User: The target is an Amycolatopsis protein, WXG100 family type VII secretion target: MDASPDGGTEAAATTFAARAQEATRNLYRQASGLDGGGGLGSAAEVSEVLASLRLLTENVGRSLPELGAWLERRMCAGDLPQREFDAITRSVFDAASALARAQNLTMQLSQELGAAEVASRELMA

The starting minibinder is: MTEKERRRRLFDENYDEAGERMADIIRSFAELNPPEDPEKLRKFLDIAKKRADKFMDDYSAFLEELYL

The two are predicted to dock like this:
């Protein structure tokens, strides 16, 4: 499988997360007109952006449990620091708790973005 | 399906999923740390049981506020 368009290095999870952060920052700059940009050009463009943001938030929400699962597997394998076992165990459960709450919030966000998309389509006529 | 029914289903699905995740964490530890160190397993299970119970209580309250 050809995994890299730049031909040099396989992409890592942190690279994908950084690209998502940068892309959404650029969306904010474009939509707000920062740097003299034209903003958004039509209600159709707004609807397309909302649809893409809905899918993005769904992907974020699906990724969060995988991050928690990775931490729990590393804890169970003894690969985390050999410090206080109690503290490491508590930290992994606390991270899992925060990630579960975050996952639920991304699902709510995705639903509201979908509602905004549907409403914005009425402006395209 | 009514909005109230949909919210209740979301609550139930998220609560049940979290319970399964708590069980999965405990099972994964037992599978990856065979009983050559029973004191480590016992200590983990004691902490994990207490943290999982607290998590489920807190998560239930969070889900109630969010969906219900």
């Amino acid at each position: 499988m050809d995994a890299s368009p730049d031909g040099g290095t396989e992409a890592a999870a942190t690279t994908f997360a950084a690209r998502a952060q940068e892309a959404t920052r650029n969306l904010y700059r474009q939509a707000s007109g920062l740097d003299g940009g034209g903003g958004l050009g039509s209600a159709a463009e707004v609807s397309e952006v909302l649809a893409s943001l809905r899918l993005l938030t769904e992907n974020v929400g699906r990724s969060l449990p995988e991050l928690g699962a990775w931490l729990e597997r590393r804890m169970c394998a003894g690969d985390l620091p050999q410090r206080e076992f109690d503290a490491i165990t508590r930290s992994v459960f606390d991270a899992a708790s925060a990630l579960a709450r975050a996952q639920n919030l991304t699902m709510q966000l995705s639903q509201e973005l979908g509602a905004a998309e549907v409403a914005s389509r009425e402006l395209m006529a | 399906m009514t909005e109230k029914e949909r919210r209740r289903r979301l609550f139930d699905e998220n609560y049940d999923e979290a319970g399964e995740r708590m069980a999965d964490i405990i099972r994964s530890f037992a599978e990856l740390n065979p009983p050559e160190d029973p004191e480590k397993l016992r200590k983990f299970l004691d902490i994990a049981k207490k943290r999982a119970d607290k998590f489920m209580d807190d998560y239930s309250a969070f889900l109630e506020e969010l969906y219900l």

Expert: Every structure and binding outcome here comes from prediction, not measurement.

User: Is it correct to say that the binder mutant F44K/E64K is predicted to outperform the starting sequence?

Expert: Incorrect; it is predicted to underperform. Both lysines sit in helix 2, replacing an aromatic ring and a negative charge. Neither design has a reliable placement on the target, so contacts cannot explain the decline. The start remains the parent sequence.

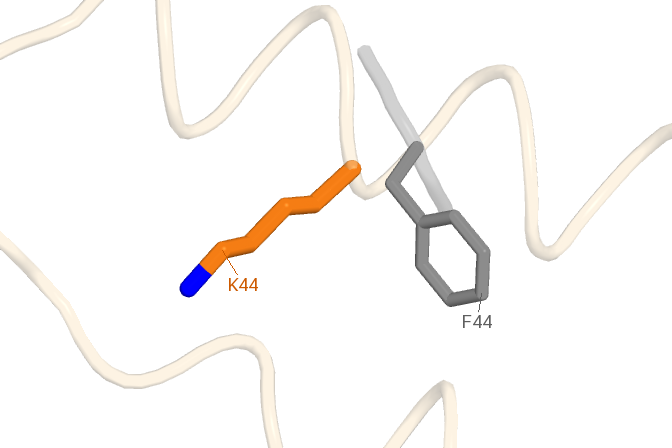
F44K, with the old binder overlaid on the new pose and no target residue near enough to draw; close-ups show old side chains gray, new ones orange and target residues blue. The close-ups each come from a single predicted structure, whose polar contacts are dashed; the text follows the consensus of the predictions, so the two can differ.

User: Is predicted binding diminished in the R6L/N14G/F62I mutant?

Expert: Yes, diminished. Helix 1 loses two polar side chains and helix 2 a ring. Glycine may loosen helix 1, but the binder's placement is still too uncertain to interpret.

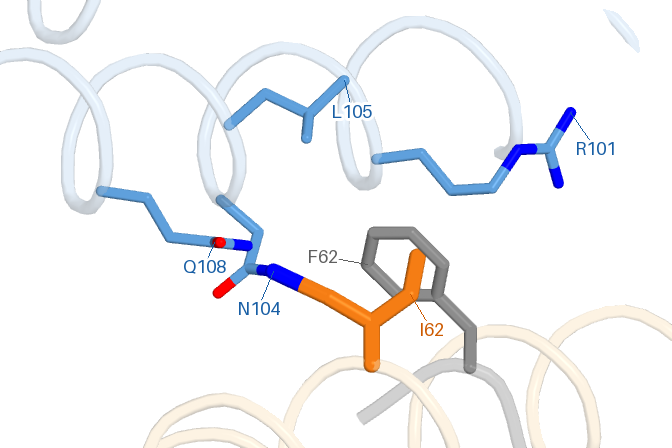
F62I beside target R101, N104, L105 and Q108.

User: Assume S28T, L32K and P35G are introduced. Is binding predicted to drop?

Expert: No, it's predicted to rise sharply. The binder now docks convincingly, with T28 and K32 of helix 1 against target C76, while G35 in the loop makes no lasting contact. Threonine's extra methyl may improve packing and glycine may relax the loop, but their effects cannot be separated. This mutant becomes the parent sequence.

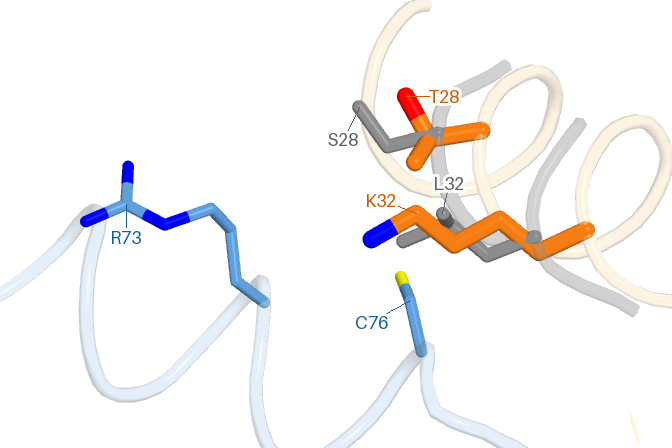
L32K and S28T beside target R73 and C76.

User: Up, down, or flat: how does F44K/I47K affect predicted binding?

Expert: Down, by a lot. In helix 2 of the parent sequence, F44 rests on target M75 and F85, and I47 on target F85, D86 and T89. With two lysines, no dependable pose remains, plausibly because this largely nonpolar patch loses its hydrophobic cover.

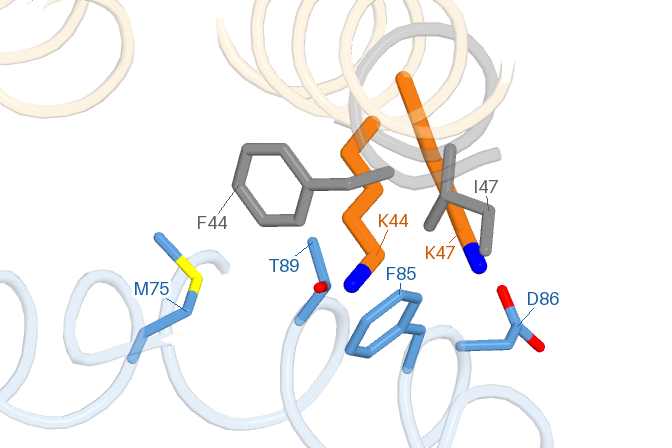
F44K and I47K overlaid on the parent pose, with target M75, F85, D86 and T89.

User: Does F29Y/F44K reduce predicted binding?

Expert: Yes, it reduces it greatly. Binder F29, in helix 1, lies against target C76. The mutant adds a hydroxyl there and removes the ring covering target M75 and F85, and its docking becomes uncertain. Added polarity at either site could be responsible.

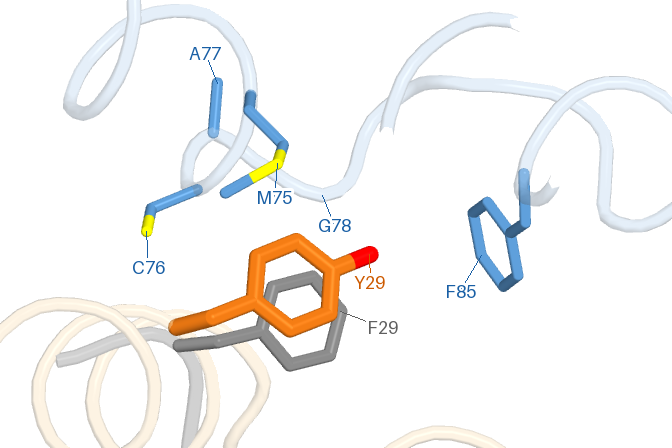
F29Y overlaid on the parent pose, near target M75, C76 and F85.

User: Is I25V/K40I/I47K likely to harm binding?

Expert: Yes, it is predicted to be very harmful. In helix 1, the shorter V25 keeps target E72 but loses target F93. In helix 2, K40 and I47 both meet target F85, whereas I40 only grazes target Q82 and K47 only grazes target D86. The binder shifts, perhaps because its hold on both aromatic rings loosens.

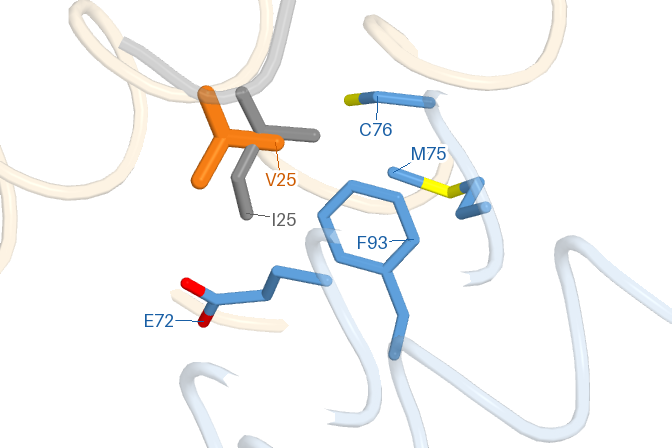
I25V among target E72, M75, C76 and F93.

User: Is it correct that K32Q/D37Q/K40Y is expected to outperform the parent sequence?

Expert: Incorrect; it is expected to fall far short. Binder K32 and K40 lean on target C76 and F85 respectively, while D37 in the binder's loop has no consistent partner. Lysine's long, flexible stem may provide useful packing, but the mutant cannot be placed reliably, so the cause is unclear.

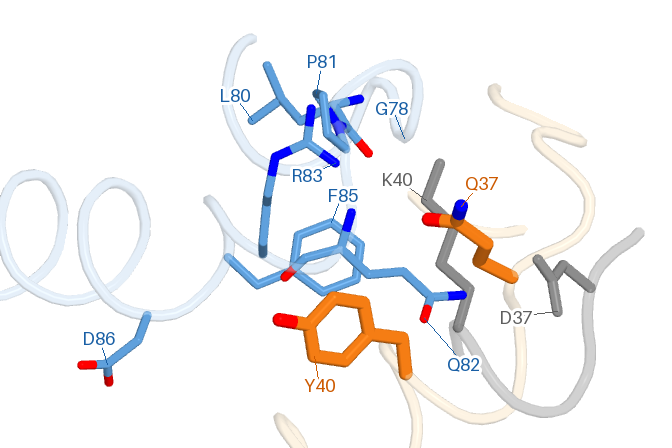
K40Y and D37Q overlaid on the parent pose, near target L80, P81, Q82 and F85.

User: Is modelled binding diminished in I47K/Y59F?

Expert: Yes, greatly diminished. K47 gains a salt bridge to target D86 but gives up isoleucine's packing on target F85 and T89. Further along helix 2, F59 still meets target A100 and R101, but without the hydroxyl it loses the hydrogen bond to target N104. The new charge pair apparently cannot repay these losses.

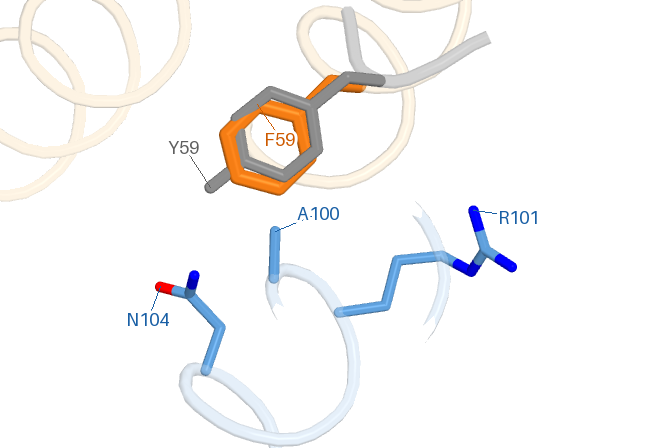
Y59F beside target A100, R101 and N104.

User: Assume F29V, L63I and Y67R are introduced. Is binding predicted to drop?

Expert: Yes, it's predicted to drop steeply. The small V29 only skims target C76. Late in helix 2, L63's light touch and Y67's hydrogen bond to target N104 both vanish. Binder Y59 and L66 also lose that residue, and Y59 leaves target A100. Binder L10, F11 and I25 pick up target M107, N104 and C76 respectively, but these helix 1 gains seem insufficient.

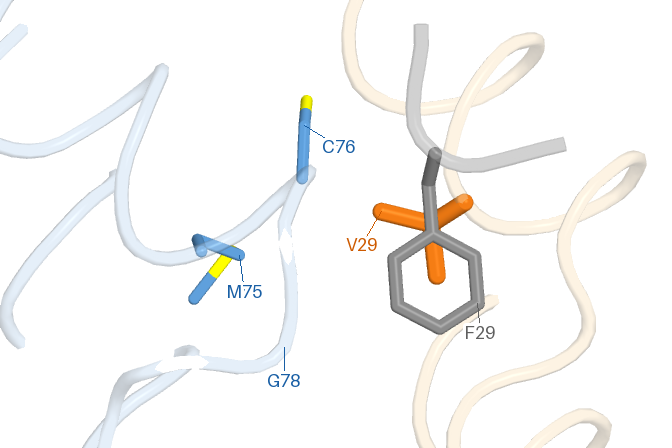
F29V beside target M75, C76 and G78.

User: Up, down, or flat: where does computed binding go with R21Q/I25V/F44K?

Expert: Far down. Neutral glutamine cannot keep the salt bridge from R21 in helix 1 to target E72, valine shortens a side chain reaching target F93, and lysine replaces the ring on target M75 and F85. No trustworthy pose emerges, and any of the three may contribute.

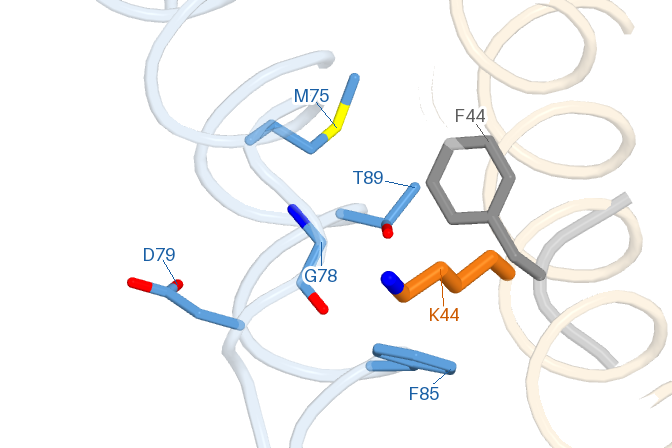
F44K overlaid on the parent pose, near target M75, D79, F85 and T89.

User: Does K40G/F44W/F62Q reduce predicted binding?

Expert: Yes, severely. Binder K40 and F44 share target F85, while binder F62 lies across target R101, N104 and L105. The mutant has no clear docking position. Glycine may weaken helix 2, tryptophan may crowd its site, and glutamine offers less nonpolar surface than phenylalanine.

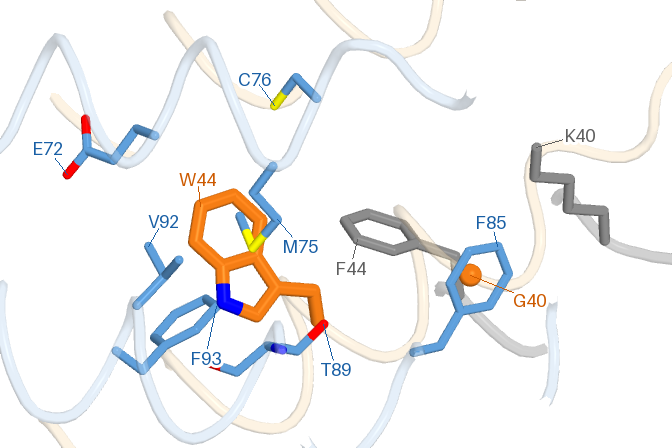
F44W and K40G overlaid on the parent pose, near target M75, F85, T89 and F93.

User: Is I25N/N33Y/I47F likely to harm binding?

Expert: Yes, the predicted harm is large. Asparagine puts a polar group where I25 meets target E72 and F93. Bulky rings replace the loop's N33, which brushes target C76, A77 and G78, and I47, which sits on target F85, D86 and T89. Docking becomes unreliable, possibly through both lost packing and crowding.

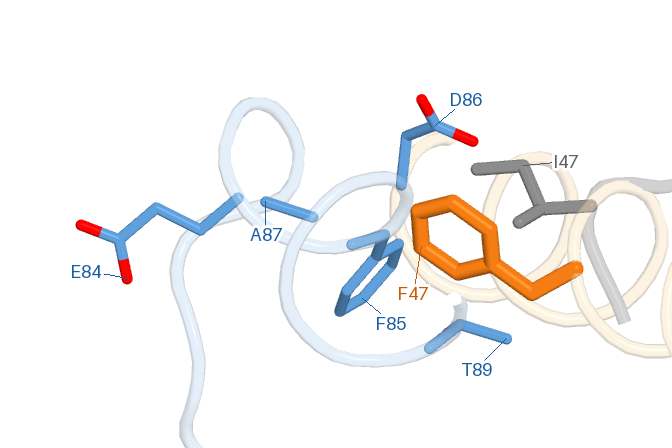
I47F overlaid on the parent pose, near target F85, D86 and T89.

User: Is it correct that F44K/A48L is predicted to outperform the parent sequence?

Expert: Correct; it is predicted to do so by a wide margin. In helix 2, A48 hardly reaches target F93, whereas L48 nestles among target M75, F85, T89 and F93. K44 gives up target M75 but keeps F85, adds Q82 and hydrogen-bonds to the target's L80 backbone. Binder R51 gains a hydrogen bond to the backbone of target D86, though binder E36 now approaches the similarly negative target D79.

Leucine plausibly takes over the hydrophobic role of F44, which could explain why the earlier F44K mutants, all retaining A48, fare poorly. Neither replacement is tested alone, so the credit belongs to the pair. Both join the parent sequence.

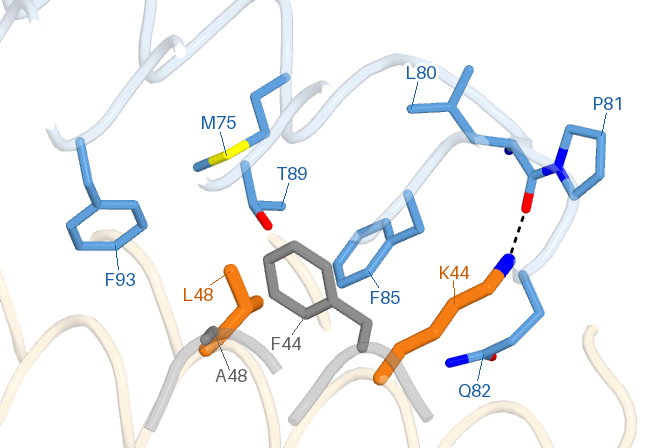
F44K and A48L among target M75, L80, Q82, F85, T89 and F93.

User: Is predicted binding diminished in N33S/Y67L?

Expert: Yes, diminished. In the new parent sequence, N33 hydrogen-bonds to the backbone of target C76, and the shorter serine loses this link. Y67 both rests on and hydrogen-bonds to target N104, while leucine merely brushes target Q108. Binder I25 and F55 also leave target F93, and binder R51 loses its backbone bond, suggesting a wider loosening.

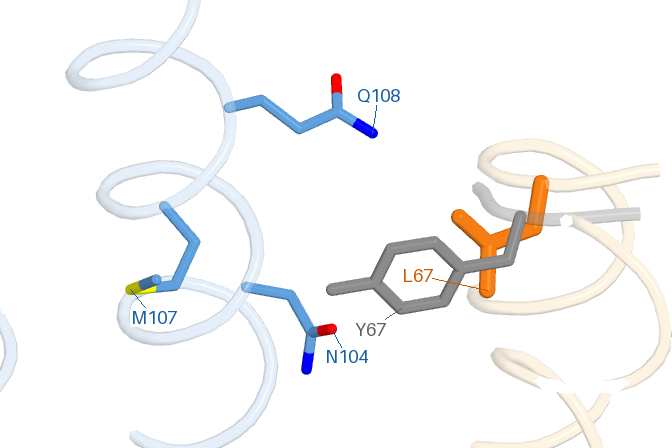
Y67L beside target N104, M107 and Q108.

User: Assume N14E, K44R and L66K are introduced. Is binding predicted to drop?

Expert: Yes, it's predicted to drop. E14 turns a faint helix 1 contact into a hydrogen bond to target N104. K66 bonds there too, but loses leucine's contact with target Q108. R44 keeps target L80 and F85 but not Q82, and binder I25 and F55 come away from target F93. The lost packing seems to outweigh the added hydrogen bonds.

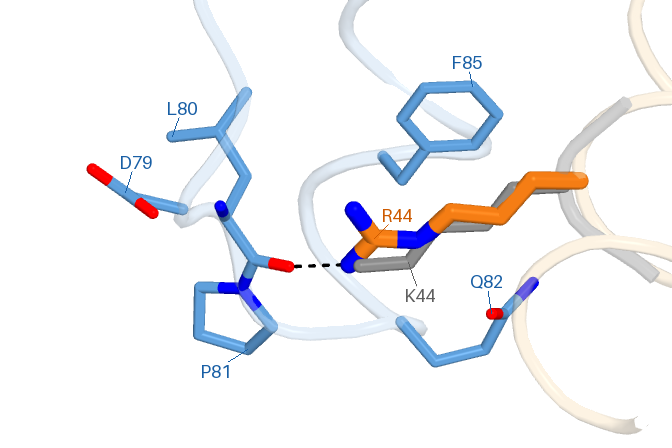
K44R beside target L80, Q82 and F85.

User: Up, down, or flat: how does M22N/Y67N affect expected binding?

Expert: Down, heavily. M22 in helix 1 covers target F93, and Y67 engages target N104. Asparagine is probably too polar for the first role and too short for the second, though the mutant gives no credible pose to confirm either.

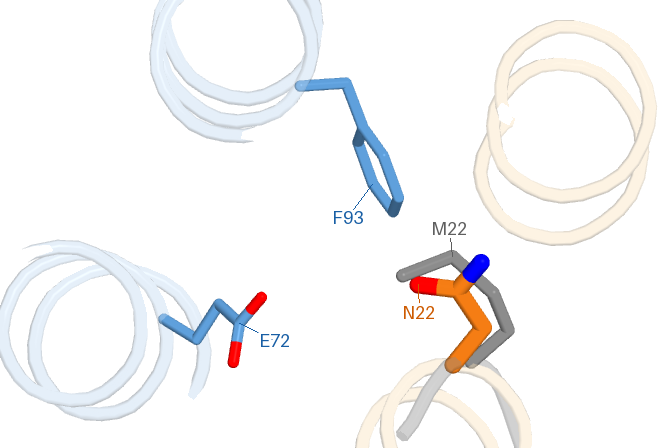
M22N with target E72 and F93.

User: Which design comes out best?

Expert: The one carrying S28T, L32K, P35G, F44K and A48L, which has a confidently modelled interface and is predicted to bind far better than the start: MTEKERRRRLFDENYDEAGERMADIIRTFAEKNPGEDPEKLRKKLDILKKRADKFMDDYSAFLEELYL

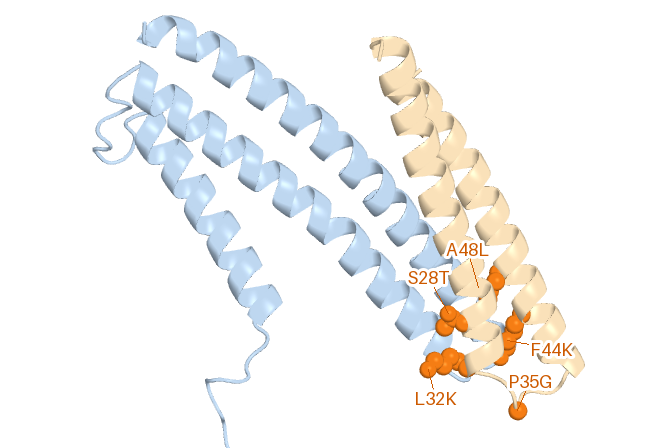
The final complex, with the target pale blue, the binder pale orange and side chains that differ from the start as orange spheres.

User: What does this target want from a binder?

Expert: The predictions favor hydrophobic cover over target M75, C76, F85, T89 and F93, supplied by binder M22, I25, T28, F29, I47, L48 and F55. Around target A100 to Q108, they favor large aromatic or aliphatic side chains: binder Y59, F62, L66 and Y67, with both tyrosines hydrogen-bonding to target N104. Polar links complete the interface. Binder R21 and R51 form salt bridges with target E72 and D86, while binder N33 and K44 bond to the target backbone.

Because the replacements come in groups, rules for single positions are inferences. With that caution, the predictions favor lysine at binder position 44 when leucine fills 48. They argue against shrinking 22, 25 or 29, putting charge or a ring at 47, removing either of those tyrosines, or trading nonpolar packing for an extra salt bridge or hydrogen bond.